# Fitting a nanobody to the helical surface of NusB

The surface this nanobody covers is built mostly from helices. One carries an exposed tyrosine and leucine among several glutamines, and neighboring segments add hydrophobic and acidic side chains. The target is the transcription antitermination protein NusB from Laribacter.

Target sequence: MKTPRRRAREFAVQGIYQWQLNALTPATIEKNLRDNEQFAKADEALFRTLLYGVLNDPVRIESAIASHFERAPEDVSPVERAVLLMAAFELTQQAETPLAVIINEAIEIAKTFGGAEGHRFVNGVLDKYAAEVRPEEFEAVRSHRRNKRPAADKPVATDKPAAAE

Starting nanobody: QVQLVETGGGLVQAGGSLRLSCAASGNISSILQIGWYRQAPGKQRELVAAIQGFGITNYADSVQGRFTISRDNAKNAVYLQMNSLTPEDTAVYFCNAKVPRSGGWGGTLDYWGQGTQVTVSS

Folding the sequences together gives this model.
């Protein structure tokens, strides 16, 4: 079942996608998204924070993560780009949202709306960026996983997401 | 760059149906929107139907309920099913794809097919 915060992230990604297509104002994008009857179930404050935060300067955000693309720019789909911009914004501007939640939400949204392999690309970029912008939290998550794992065991991909995020 | 090839145009009687196909190739992973425009003699080119991510479709008011756009991702093809055709639907139909400009948000690039004639006789 989708939480209000998951719904907010999904609508923000849709809005960032629409901006790529039409370059509408964030206010117009929000107005159009409110026509979806499911919008009332979303965390409106989070939605607005994400949409307006990304669209304030999407070029700056993309420039900060572009070195981690291991694809040519023309091979990055618009859904993947929208998810990456949103998650990169959260990693730097939403300090109270745990790193593991940000990455897990981005991966799940990419699975839902992107191509079959897009979530792996998103995960790879965000792992590198998270290590860059939240190095202490990133190492703490890695240390916790290492300390819980028996020797020669398989790696654990992510922590369980927080229910309220 | 994206290449688009239309097929399926022709002559049909009023009330009839046609199905247009648009095959896309090249850098198709970056397509934001793909769909159909039409241009009748003496008129401006207008959107007919388009499909984008998140399951979103758009239709011109004049074709709503009669035309259906669909996509086959395995074949990288987009289809326009045109039912209940009238002479007012006579036009050249163009496949269009919009992709983002590289390196930012400087708008989109449009790629166009060659066009296919649809003629609806009374």
């Amino acid at each position: 079942m989708k939480t209000p915060r998951r719904r907010a992230r999904e609508f923000a990604v849709q809005g960032i996608y629409q901006w790529q297509l039409n370059a509408l104002t964030p206010a117009t994008i929000e107005k159009n998204l409110r026509d979806n009857e499911q919008f009332a179930k979303a965390d409106e404050a989070l939605f607005r924070t994400l949409l307006y935060g990304v669209l304030n300067d999407p070029v700056r955000i993309e420039s900060a993560i572009a070195s981690h693309f291991e694809r040519a720019p023309e091979d990055v789909s618009p859904v993947e780009r929208a998810v990456l911009l949103m998650a990169a914004f959260e990693l730097t501007q939403q300090a109270e949202t745990p790193l593991a939640v940000i990455i897990n939400e981005a991966i799940e949204i990419a699975k839902t709306f992107g191509g079959a392999e897009g979530h792996r690309f998103v995960n790879g970029v965000l792992d590198k960026y998270a290590a860059e912008v939240r190095p202490e939290e990133f190492e703490a998550v890695r240390s916790h996983r290492r300390n819980k794992r028996p020797a020669a065991d398989k790696p654990v991909a992510t922590d369980k997401p927080a229910a309220a995020e | 760059q994206v290449q688009l090839v239309e097929t399926g145009g022709g002559l049909v009687q009023a009330g009839g149906s046609l199905r247009l196909s648009c095959a896309a190739s090249g850098n198709i992973s970056s397509i934001l929107q793909i769909g159909w425009y039409r241009q009748a003699p003496g008129k401006q080119r207008e959107l007919v139907a388009a499909i984008q991510g998140f399951g979103i479709t758009n239709y011109a008011d004049s074709v709503q309920g009669r035309f259906t756009i669909s996509r086959d991702n395995a074949k990288n093809a987009v289809y326009l099913q045109m039912n209940s055709l009238t002479p007012e639907d006579t036009a050249v139909y163009f496949c269009n794809a919009k992709v983002p400009r590289s390196g930012g948000w400087g708008g989109t690039l449009d790629y166009w097919g060659q066009g296919t004639q649809v003629t609806v006789s009374s």

Residues are numbered sequentially along each chain, not by an antibody scheme. At the start, the backbones of binder L32 and G53 hydrogen-bond to target Y17, while binder L32, Q33, K98 and T108 gather around target L21.

Each mutant is built on the best design so far and compared with it. All structures and effects here come from computation, and none has been measured in an experiment.

## 1. I31L

The way I see it, I31L is a predicted loss for binding. This CDR1 residue only grazes target Y17 and P78, whether it is isoleucine or leucine, so the contacts don't explain the drop. I31 stays.

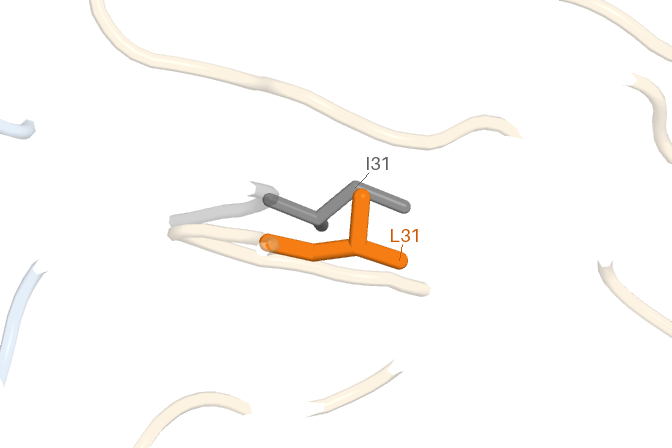
I31L, with the old side chain gray and the new one orange; target residues are blue in close-ups, but none is near enough to appear here. The close-ups each come from a single predicted structure, whose polar contacts are dashed; the discussion ignores those that don't recur across predictions.

## 2. F54M/W105R

With F54M/W105R introduced, the predicted affinity for NusB rises. In CDR2, flexible methionine covers the same patch as phenylalanine: target V13, Q14, Y17, V79 and F113. In CDR3, tryptophan lies against target W19, P58 and V59, whereas arginine just brushes W19. Binder Q52 also gains contact with target L21.

These contacts offer no clear reason for the gain, and neither substitution can take the credit alone. Both carry forward.

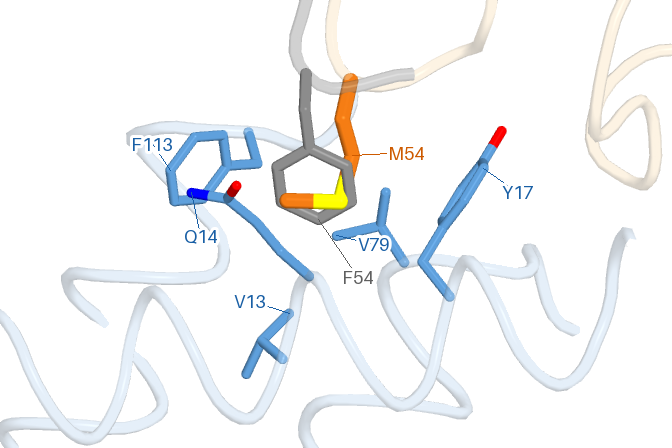
F54M among target V13, Q14, Y17, V79 and F113.

## 3. S29T

Bottom line on S29T: improved binding in the model. Serine at this CDR1 position only skims target D75, S77 and P78, while threonine settles against D75 and S77. Its extra methyl group probably closes a small gap, and it keeps a hydroxyl suited to these polar neighbors. T29 joins the best design so far.

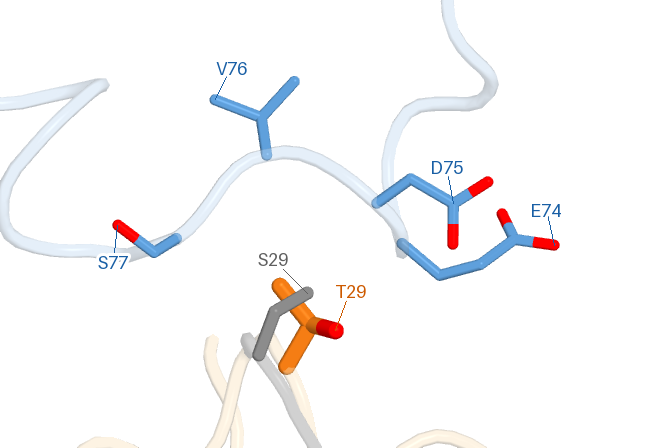
S29T beside target E74, D75, V76 and S77.

## 4. Q52S/M54I

I read Q52S/M54I as a large loss for predicted binding. Binder Q52 hydrogen-bonds to target Q18 and leans on L21, but the shorter serine does neither and meets Y17 instead. Isoleucine at binder position 54 keeps target Y17 and F113 while losing V13 and Q14.

The nanobody also docks differently. Reduced reach in CDR2 is a plausible cause, though the two effects can't be separated. Neither substitution is kept.

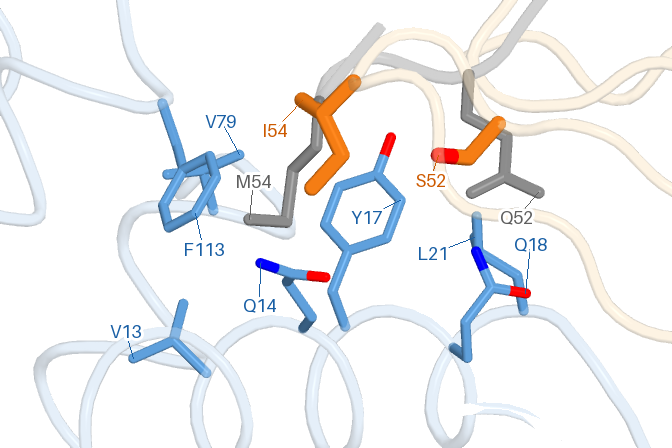
Q52S/M54I with target V13, Q14, Y17, Q18, L21, V79 and F113.

## 5. T29P/I31L

With T29P/I31L in place, the computed affinity falls sharply. Proline gives up threonine's contacts with target D75 and S77, and neither new CDR1 residue holds on to NusB. The nanobody shifts, and its M54 leaves target V13.

Proline may force an awkward bend on the loop, but I31L is already unfavorable alone and may share the blame. Both are dropped.

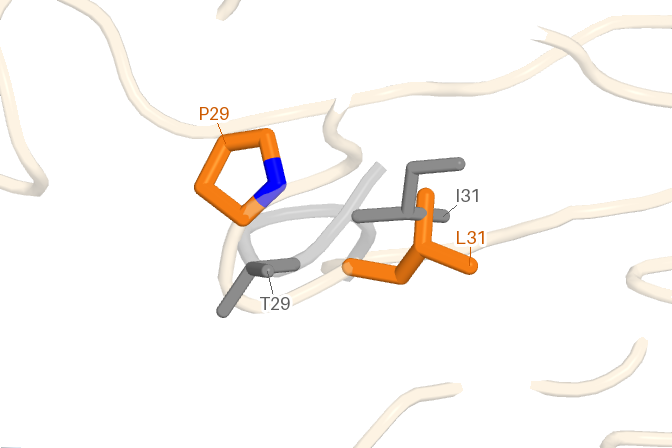
T29P/I31L, with the old binder overlaid on the new pose and no target residue near enough to draw.

## 6. Q52T/K98S

Bottom line on Q52T/K98S: poorer predicted binding. Like serine, threonine at binder position 52 rests on target Y17 and gives up both the Q18 hydrogen bond and the L21 contact. In CDR3, lysine's long chain lies along target L21, which serine hardly reaches.

Binder M54 also loses target V13, and a backbone hydrogen bond between binder G107 and target Q20 disappears. Uncovering L21 probably contributes to the loss. Q52 and K98 remain.

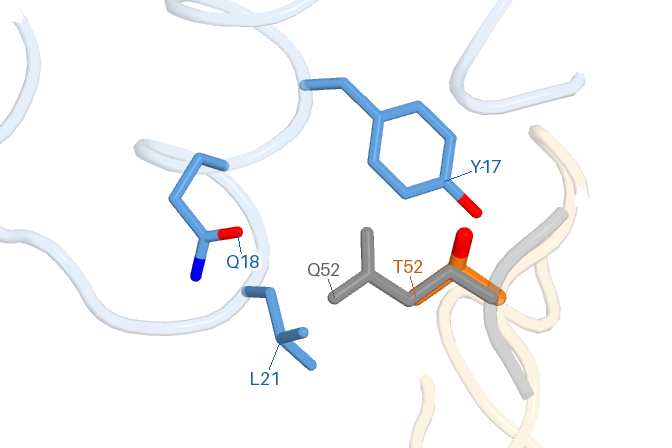
Q52T near target Y17, Q18 and L21.

## 7. Q52E

As I see it, Q52E is a non-event for predicted binding. Glutamate has about the same reach as glutamine, and it preserves the hydrogen bond to target Q18 and the contact with L21. That suggests length and hydrogen bonding matter more than charge at this CDR2 position. With no clear gain, the design keeps Q52.

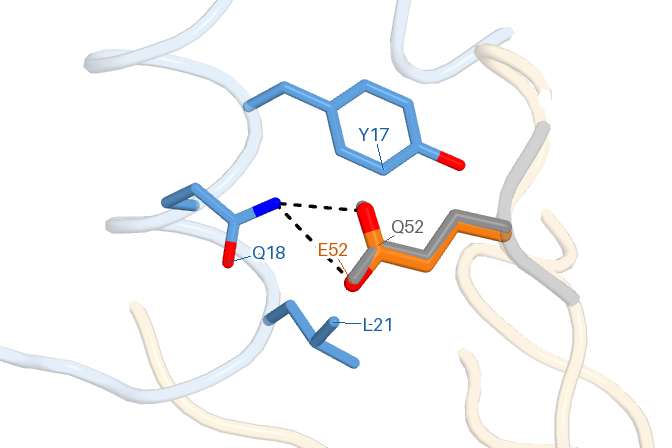
Q52E alongside target Y17, Q18 and L21.

## 8. S30M/G53F

Once S30M/G53F is introduced, the modelled affinity drops steeply. In CDR1, methionine presses on target E74, D75 and V76, where serine makes only glancing contact with the area. In CDR2, phenylalanine keeps glycine's backbone hydrogen bond to target Y17 and adds packing against Y17 and V79. Binder P100 also meets target P78.

However, binder T29 loses target D75 and S77, and binder M54 loses target V13. The added bulk may create contacts by displacing better ones. The pair is set aside.

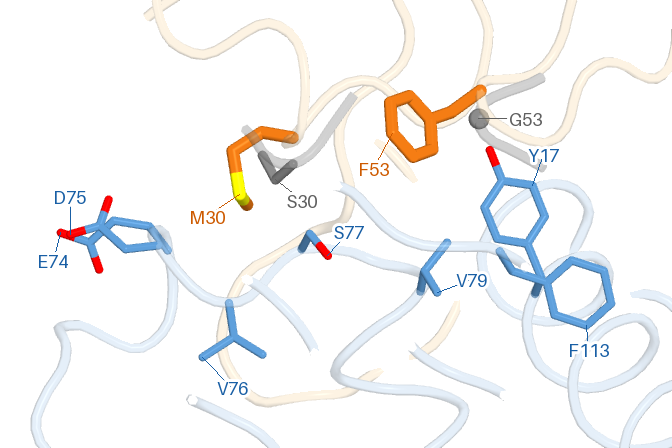
S30M/G53F with target Y17, E74, D75, V76, S77, V79 and F113.

## 9. R105F/T108F

The verdict on R105F/T108F: much poorer binding is expected. In CDR3, F105 lies against target W19, E62, R81 and L85, engaging far more than arginine does. But F108 barely reaches target L21, where threonine sits snugly, and binder G107 loses its backbone bond to target Q20.

The rings may pull the loop out of position, a cost the new packing apparently can't repay. Neither is retained.

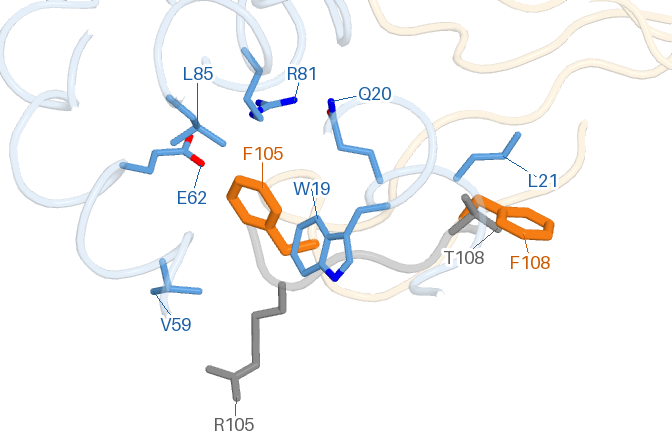
R105F/T108F with target W19, Q20, L21, V59, E62, R81 and L85.

## 10. L32N/G107L

To my eye, L32N/G107L is a major predicted loss for binding. In CDR1, L32 nestles among target Y17, Q20, L21 and P78. Polar asparagine keeps the backbone bond to Y17, but its packing shrinks to L21 alone. In CDR3, position 107 switches its backbone partner from target Q20 to E74, and the nanobody sits in a different orientation.

Either lost hydrophobic contact or lost glycine flexibility could be responsible. L32 and G107 stay.

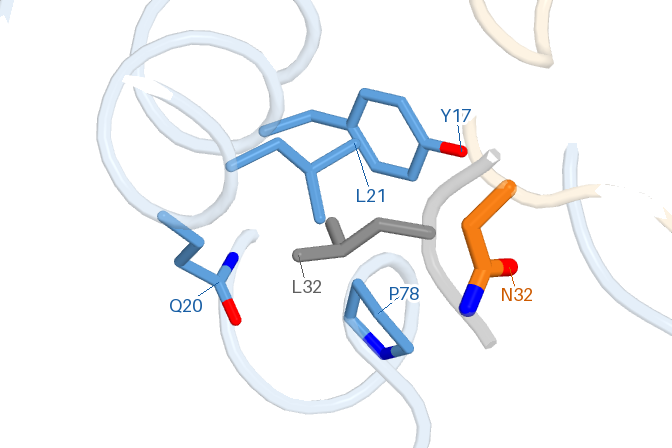
L32N among target Y17, Q20, L21 and P78.

## 11. M54P

With M54P introduced, the predicted affinity falls. Proline contacts target Y17, V79 and F113, but misses V13 and Q14, which methionine reaches. Its compact ring is probably too short to span the patch, and it may also strain CDR2. Methionine is kept.

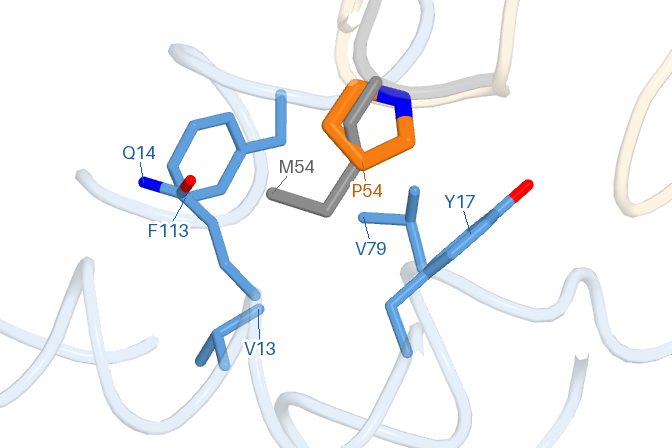
M54P facing target V13, Q14, Y17, V79 and F113.

## 12. G103F

Bottom line on G103F: computed binding is essentially unaffected. Glycine at this CDR3 position only brushes target V59, while phenylalanine rests against target E62. A nonpolar ring probably gains little from an acidic partner, and the design continues with G103.

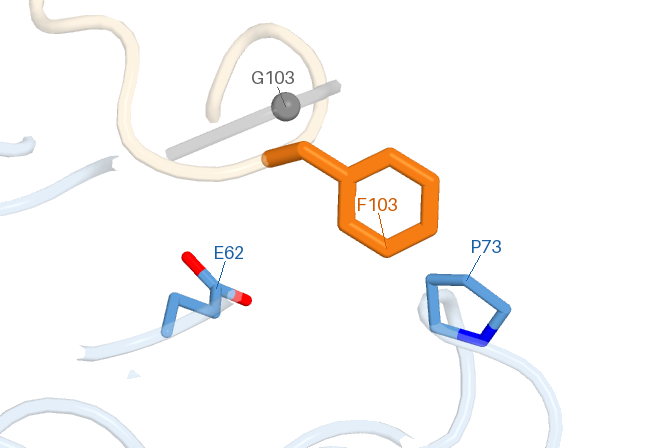
G103F near target E62 and P73.

## 13. T108S

The way I see it, T108S is a predicted gain for binding. Serine keeps threonine's contact with target L21 and adds a hydrogen bond to that residue's backbone. Nearby, the backbone of binder G104 now bonds to target E62, and that of binder G107 to the backbone of target W19, although binder M54 loses target V13.

Removing a methyl group seems to let CDR3 settle more closely against NusB. S108 carries forward.

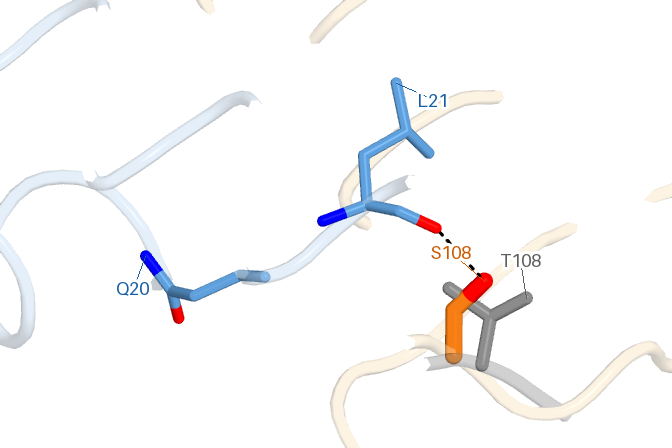
T108S beside target Q20 and L21.

## 14. P100E/G107D

With P100E/G107D added, the expected affinity falls a long way. In CDR3, proline's faint contacts with target Q20, P78 and R81 give way to a faint one between glutamate and S77. Aspartate loses glycine's backbone bonds to target W19 and Q20 and finds no lasting replacement.

The nanobody adopts another pose, perhaps because proline and glycine both help shape the loop. Both substitutions are discarded.

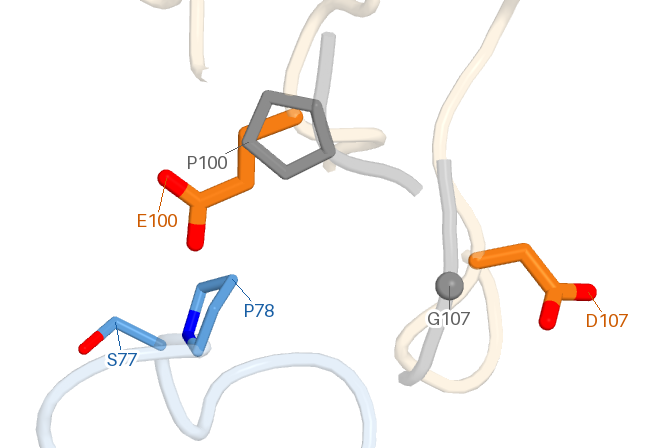
P100E/G107D near target S77 and P78, with the old binder overlaid on the new pose.

## 15. L32F

Bottom line on L32F: far poorer predicted binding. Phenylalanine meets the same target residues as leucine (Y17, Q20, L21 and P78), but the backbone hydrogen bond to Y17 is gone. New bonds from binder S30 and S108 to the backbones of target E74 and L21, respectively, don't make up the difference. The larger ring likely nudges the CDR1 backbone out of place, and L32 stays.

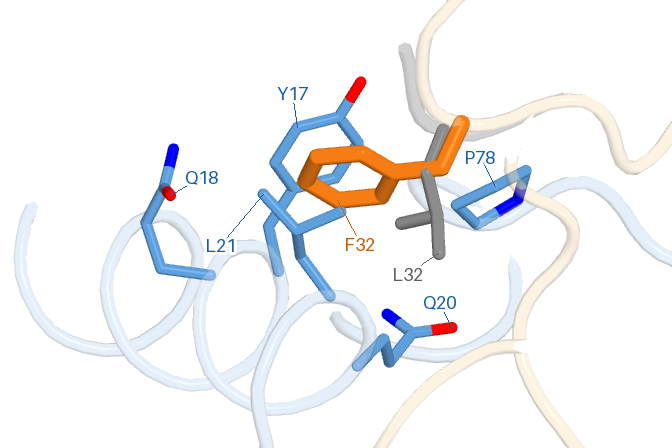
L32F among target Y17, Q18, Q20, L21 and P78.

## What NusB wants from a binder

The best design overall is mutant 13, which carries S29T/F54M/W105R/T108S. It is predicted to bind far better than the starting nanobody, and its interface is modelled with confidence.

Final sequence: QVQLVETGGGLVQAGGSLRLSCAASGNITSILQIGWYRQAPGKQRELVAAIQGMGITNYADSVQGRFTISRDNAKNAVYLQMNSLTPEDTAVYFCNAKVPRSGGRGGSLDYWGQGTQVTVSS

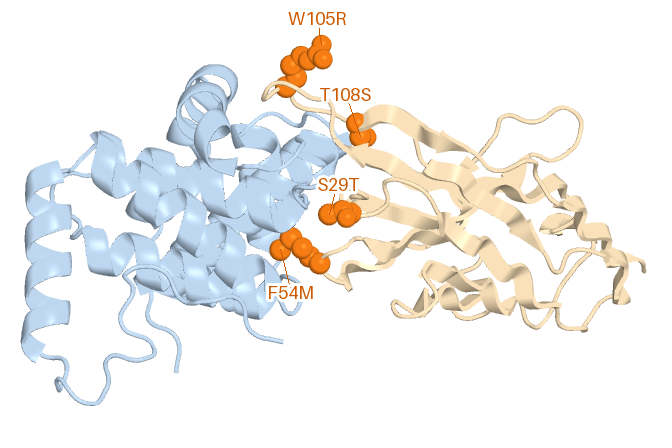
The final complex, with NusB pale blue, the nanobody pale orange and the side chains that differ from the start as orange spheres.

The predictions favor a binder centered on target Y17 through L21. Binder L32 and G53 hold Y17 through their backbones, and leucine appears to have the size and hydrophobicity that position 32 needs. Binder L32, Q33, Q52, K98 and S108 surround target L21.

In CDR2, they favor glutamine or glutamate at 52, long enough to hydrogen-bond to target Q18, and an extended hydrophobic side chain such as methionine at 54. In CDR1, threonine at 29 fits against target D75 and S77. In CDR3, glycine at 107 and a small hydroxyl side chain at 108 go with hydrogen bonding to the target's backbone, while position 105 does not need to be aromatic.

The predictions argue against leucine at binder position 31, phenylalanine at 32 and proline at 54. Shortening 52 or 98, enlarging 30, 53, 107 or 108, and placing proline at 29 also look risky, though that evidence comes only from paired substitutions. On this surface, the models favor preserving the close fit around target Y17 and L21 over adding bulk to reach more residues.